Sequence changes in a minibinder against a DUF2383 domain-containing protein

The target is a DUF2383 domain-containing protein from Filimonas zeae.

Target sequence: MHKIQPMSNASIPLFLLRDLAIINGERVVKYQQIKRTGEKLELDMAGILSDMIQQSVVYQQELTDKISQLDGISMHAKKPGEVYHLWEEEQVMPEGRGRLQFLTFCEKEEQALQRAYRTVLEHVQAHEDIQFLLERHESDIDYELDHLARYRNAL

Starting binder sequence: DLEERLDELLREVVRLAPGYPSAFLQIVRFADSSSPSSEEEREIHRVFARLRPENDGETGEELQEKINEVMEVARELRRS

Computed backbone of the complex, before any changes:
């Protein structure tokens, strides 16, 4: 059982958003790595992986913009928090060298991201502005999961 | 291996500066380029210059060191 104990002020939502921003930034690196590997293996997945990279950049940018709106002062680097560590524990690599294994990997990565968002949403229910942003991201993640599942099933 | 080193350095950059996604993407694209142009390299230096004044001195110095390492490792990777 994981515990995230919110502080009783607005700074708690900002640290949670910062964790999600770091997660999305690390997803850019990971999807770029997988894109390089898929190109070497000639899997024809560059388009899908480029879309995943761009989505991660957009999510990171919107989270960063929200943090700036709420704090007004750029937060300095600190160790990532519990949401990041829970997400990090779920990280995997493709379990094979084929398109099926790479699509399954993408689905697992999107599901891990979805769980990270849902965890943060449990702790920001009194913050409607943040809740709206995160629910919009979660809706996009659901759409991508459906898209990836259709690709996988068509193999 | 150099690709693993590069990817770890990029993750460290994200952790140091999560608020600069456009600059970060430029660094990632530069690191992944097989033959970056002189203009791409100059753009990375302009990104460095913009980021340093907006961070505290200690964080700004560490960020600059990591970005320099990214560029050095990326150059070494291109030679291999």
């Amino acid at each position: 059982m994981h515990k995230i104990q919110p502080m009783s002020n607005a700074s708690i939502p900002l640290f949670l958003l910062r964790d999600l921003a770091i997660i999305n930034g690390e997803r850019v690196v990971k999807y770029q790595q997988i894109k390089r590997t898929g190109e070497k293996l000639e899997l024809d997945m560059a388009g899908i992986l480029s879309d995943m990279i761009q989505q991660s950049v957009v999510y990171q940018q919107e989270l960063t913009d929200k943090i700036s709106q709420l704090d007004g002062i750029s937060m300095h680097a600190k160790k990532p928090g519990e949401v990041y560590h829970l997400w990090e524990e779920e990280q995997v690599m493709p379990e094979g060298r084929g398109r099926l294994q790479f699509l399954t990997f993408c689905e697992k990565e999107e599901q891990a991201l979805q769980r990270a968002y849902r965890t943060v949403l449990e702790h920001v229910q009194a913050h409607e502005d943040i809740q709206f942003l995160l629910e919009r991201h979660e809706s996009d993640i659901d759409y991508e999961l459906d898209h990836l599942a259709r690709y996988r099933n068509a193999l | 291996d150099l690709e693993e080193r590069l990817d770890e350095l990029l993750r460290e950059v994200v952790r140091l500066a999560p608020g600069y996604p456009s600059a970060f993407l430029q660094i990632v694209r530069f690191a992944d380029s097989s033959s970056p142009s002189s203009e791409e390299e100059r753009e990375i230096h302009r990104v460095f210059a913009r980021l340093r004044p907006e961070n505290d001195g200690e964080t700004g110095e560490e960020l600059q060191e990591k970005i320099n390492e990214v560029m050095e490792v990326a150059r070494e990777l291109r030679r291999s």

All structures and outcomes here come from computational prediction, not from experiment.

In round 1, the binder's R15N change seems to hurt predicted binding severely. In the first helix of the parent (the best design so far), R15 forms a salt bridge with target E26 and a hydrogen bond with target Y84. Short, neutral asparagine probably cannot replace these, and the variant has no reliable placement on the target.

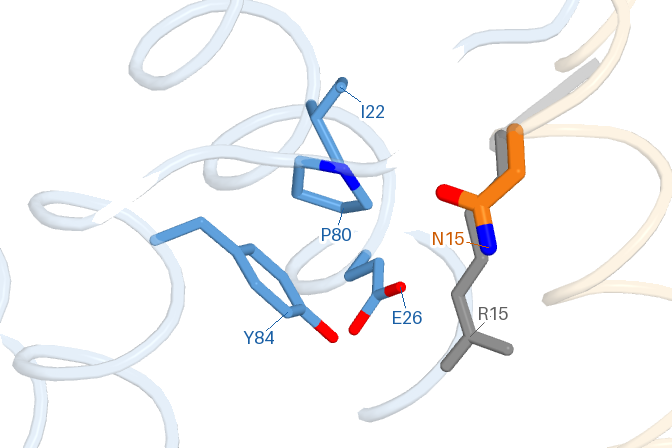
R15N near target E26 and Y84, with the old side chain gray, the new one orange and target residues blue. These views use one predicted model apiece and draw its polar contacts as dashes; a bond that most other predictions lack is treated as absent in the text.

Carrying V28F in round 2, the binder is expected to attach less firmly. Its V28, in the second helix, rests against target Q32. A phenyl ring may be too bulky there, though the variant's position is uncertain. The parent stays.

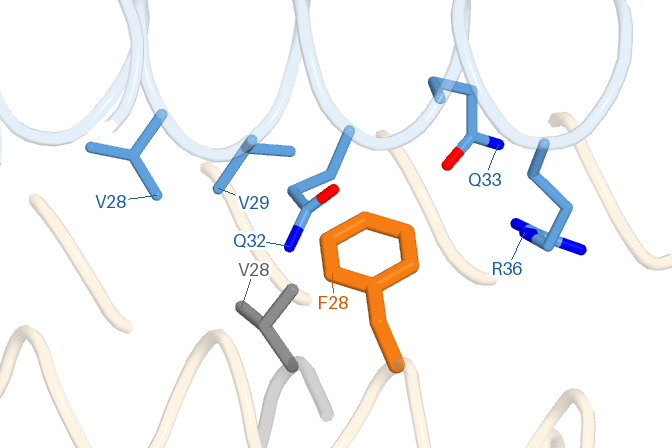
Binder V28F near target V29, Q32 and R36.

In round 3, the P18L/S34P/E58S variant's predicted engagement intensifies greatly, and it becomes the parent. Loop residue P18 touches target R18 and I22, with a backbone hydrogen bond to target Q60. Leucine loses that bond but adds target A21, plausibly burying more nonpolar surface. Binder positions 34 and 58 make no lasting contact, yet no change is tested alone. A few other contacts disappear, including R15's bond to target Y84.

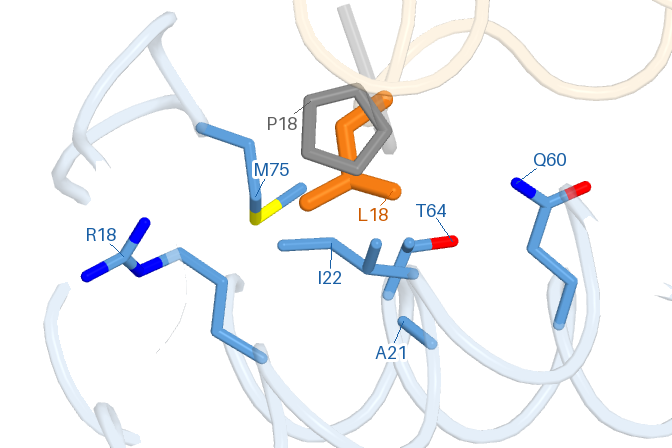
P18L near target R18, A21 and I22.

In round 4, R15M, L18Q and V28E together seem to hurt modelled binding badly, leaving no dependable complex. Methionine cannot keep the salt bridge to target E26, glutamine brings a polar group toward target A21 and I22, and glutamate puts a charge beside target Q32. Any of these could contribute.

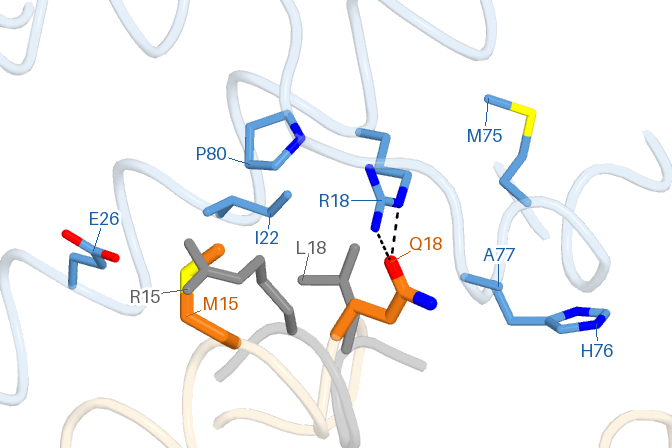
L18Q and R15M near target R18, I22 and E26.

With R11H, F24W and E54L in round 5, the binder is predicted to attach far less firmly. In the parent, R11 lies against target E26, F24 covers target G25, V28 and V29, and E54 has no stable partner. Tryptophan may overfill its site, but the complex is too uncertain to tell.

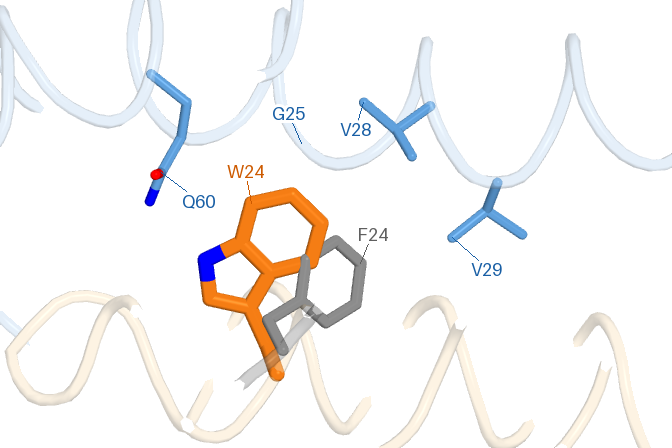
F24W near target G25, V28 and V29.

In round 6, the V14T/L18K/E54K variant's computed engagement fades sharply, and no clear binding mode emerges. The parent's V14 sits against target I22, G25 and E26, and L18 shares target I22. A hydroxyl and a charge may both be costly to bury on this patch.

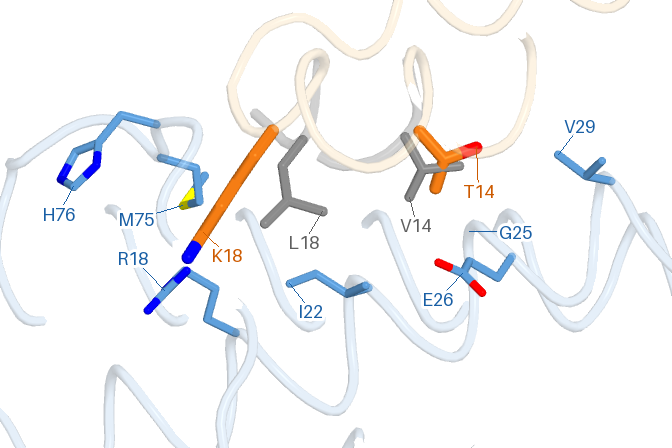
L18K and V14T, overlaid on the parent's pose, near target R18, I22 and G25.

The R15S, L16F and V28H changes of round 7 appear very harmful to predicted binding. Serine is too short to replace R15 against target I22, E26 and P80, and histidine brings a ring toward target Q32, while L16 has no regular contact to lose. Without a trustworthy pose, the cause stays open.

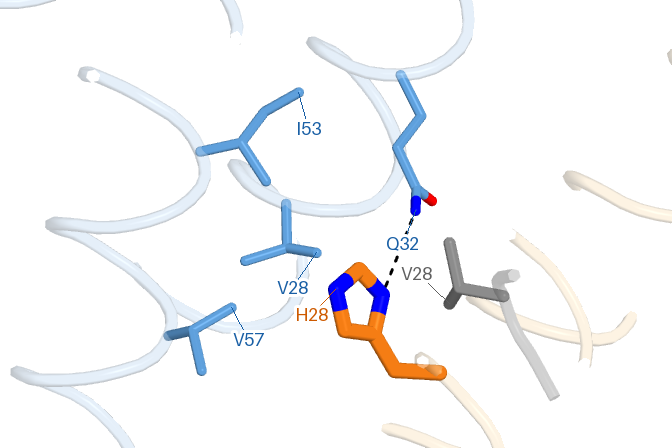
Binder V28H near target V28, Q32 and I53.

Carrying R11F, L18V and P21V in round 8, the binder is expected to hold far more weakly and cannot be placed reliably. The changes affect contacts with target E26, the target I22 patch, and target Q60 and Q61, respectively. All three new side chains are nonpolar, which suggests that hydrophobicity alone is not enough.

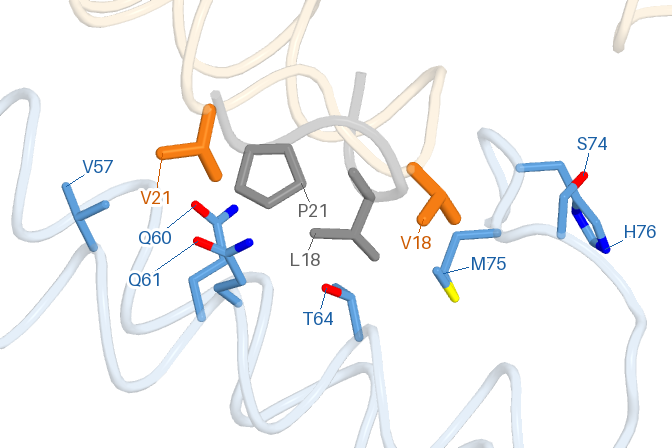
L18V and P21V, overlaid on the parent's pose, near target Q60, Q61 and M75.

In round 9, the S22Q/D32S/P53R variant's predicted engagement strengthens, and all three changes are kept. In the second helix, Q22 grazes target V57 and Q61. S32 trades a salt bridge with target R36 for a hydrogen bond, and still touches target Q32 without bonding to it. R53 finds no steady partner. Elsewhere, D7 gains target V29 and T59 gains target H76, while V14 loses target I22. These mixed shifts do not single out a cause.

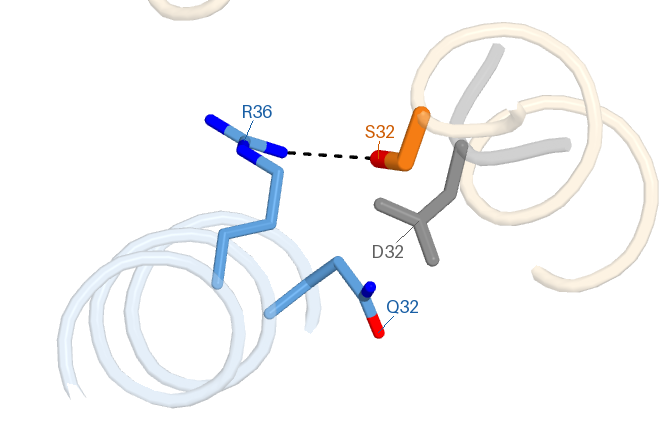
D32S near target Q32 and R36.

In round 10, D7E, L18K and F24M seem to damage modelled binding heavily, and the pose becomes unreliable. The parent's D7 pairs with target R36, and F24 rests on target V28 and V29. Lysine again puts a positive charge near target R18, although its share of the loss is unknown.

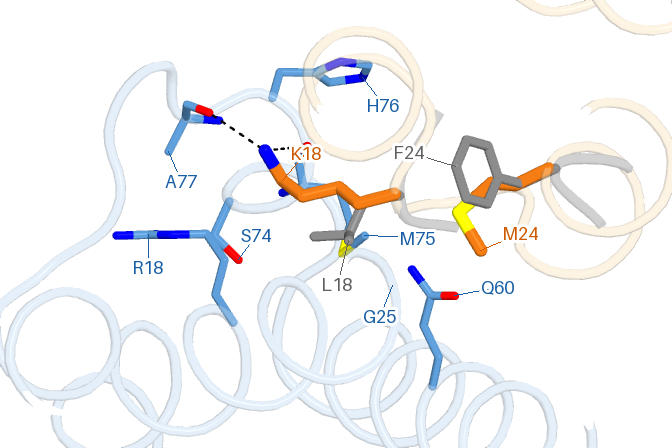
L18K and F24M near target R18, G25 and M75.

With L18R alone in round 11, the binder is predicted to attach much less firmly, with no well-defined placement. Leucine nestles among target R18, A21, I22 and M75, where arginine probably meets repulsion and sheds water at a cost. A need for leucine's size and nonpolar character would also fit the glutamine, lysine and valine variants.

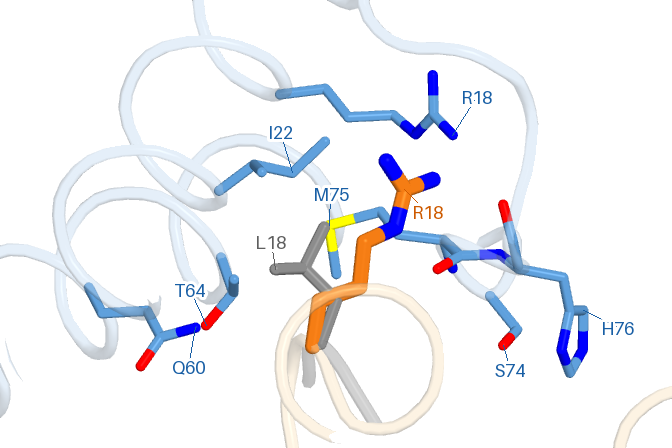
L18R, overlaid on the parent's pose, near target R18, I22 and M75.

In round 12, the L10E/N55L/S80Q variant's modelled engagement falls steeply. E10, in the first helix, still touches target V29, setting a charge against a hydrophobic side chain. Loop residue L55 loses asparagine's hydrogen bond to target H76, and the binder's last residue remains without a partner. Either altered contact could matter, as could the loss of E3's salt bridge to target K40.

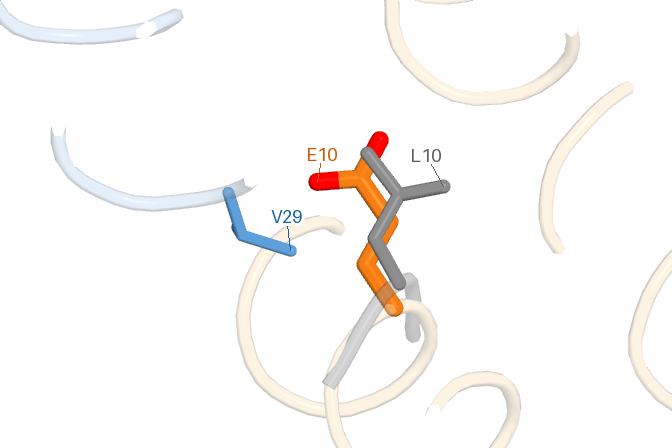
L10E beside target V29.

In round 13, the F24L change seems to help predicted binding and is carried forward. Leucine keeps target V28 and V29 and adds target G25. The smaller side chain may let the binder settle closer, since V14 regains target I22, L18 reaches target Q60, and G19 forms a backbone hydrogen bond with that glutamine. The gain comes despite E3 losing target K40 and D7 losing target V29 and Q33.

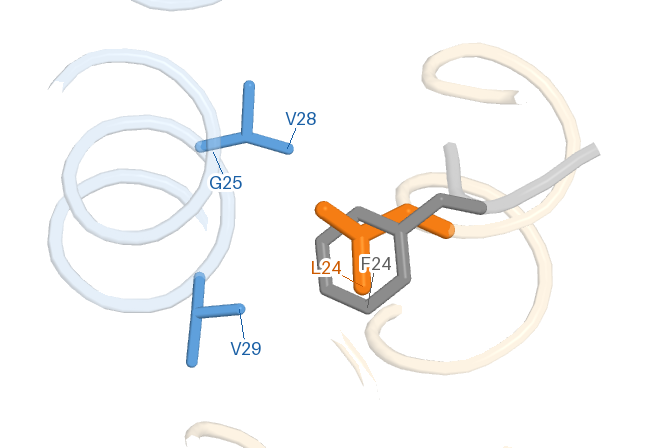
F24L near target G25, V28 and V29.

Carrying L16M, L25M and V28Y in round 14, the binder is expected to attach far less firmly. M16 loses a faint contact with target H76, M25 leaves target V28, Q32 and I53 for target V57, and Y28 keeps target V29 but loses target Q32. G19's bonds to target Q60 and Q61 also vanish, suggesting that the longer side chains unseat the binder.

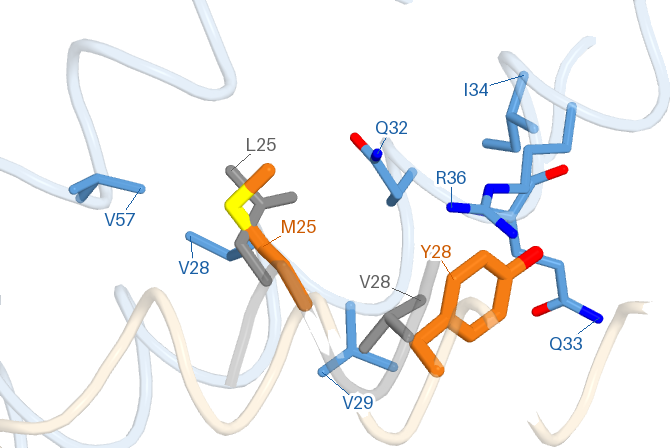
Binder V28Y and L25M near target V29, Q32 and V57.

In round 15, the Y20S variant's predicted engagement fades. Y20 only brushes target Q60, and serine makes no lasting contact. However, G19 loses its bonds to target Q60 and Q61, while L18 exchanges packing against target Q60 for a backbone hydrogen bond. Tyrosine may therefore help shape the loop.

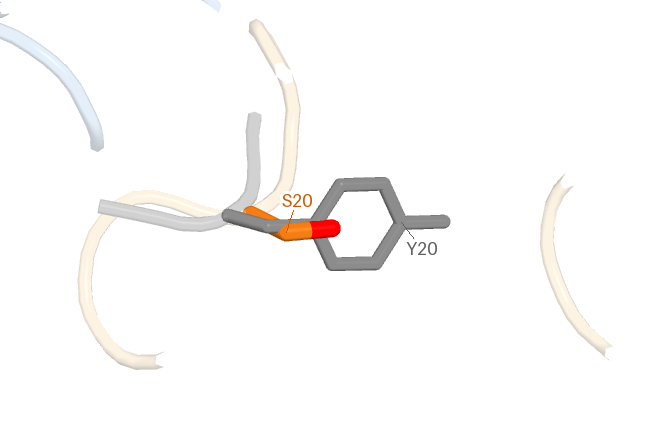
Y20S, with no target residue near enough to be drawn.

In round 16, R11W, R15K and G19S seem to hurt computed binding greatly, leaving the complex ill defined. In the parent, R11 touches target E26 and forms a salt bridge with target E88, while R15 now contacts only target I22. Tryptophan cannot form that bridge, lysine keeps arginine's charge but not its shape, and serine may distort the glycine backbone that meets target Q60 and Q61. Their effects cannot be separated.

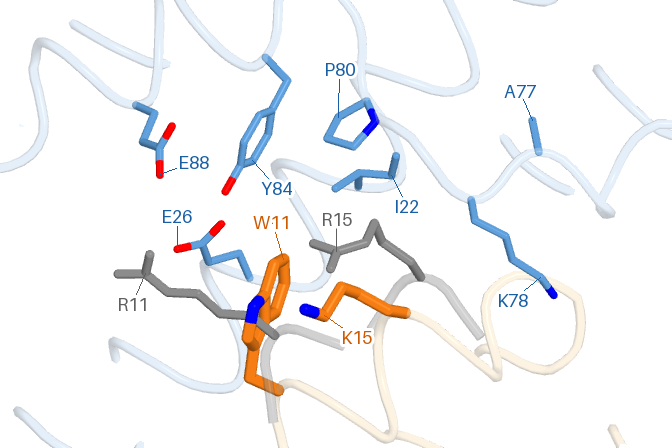
R11W and R15K near target I22, E26 and E88.

The best design is that of round 13, which carries P18L, S22Q, F24L, D32S, S34P, P53R and E58S. Its interface is modelled with confidence, and it is predicted to bind far better than the starting design.

Final binder sequence: DLEERLDELLREVVRLALGYPQALLQIVRFASSPSPSSEEEREIHRVFARLRRENDGSTGEELQEKINEVMEVARELRRS

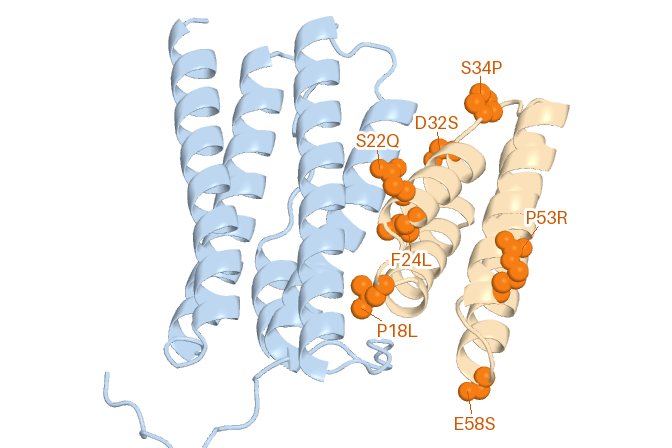
The final complex, with the target pale blue, the binder pale orange and the side chains that differ from the start as orange spheres.

Against this target, the predictions favor a core of medium-sized aliphatic side chains. Binder V14 and L18 cover the patch around target I22, while binder L10, L24, L25 and V28 gather around target G25, V28, V29 and Q32. At the edges, they favor arginine at binder positions 11 and 15, near target E26, and an intact G19, Y20 and P21 segment facing target Q60 and Q61. Serine appears sufficient at binder position 32, opposite target R36.

Single changes give the clearest guidance: keep binder R15 and Y20, prefer leucine to phenylalanine at 24, and avoid arginine at 18 and phenylalanine at 28. Combined changes argue more tentatively against polar or charged side chains at binder positions 10, 14 and 18, and against longer or bulkier ones at 24, 25 and 28.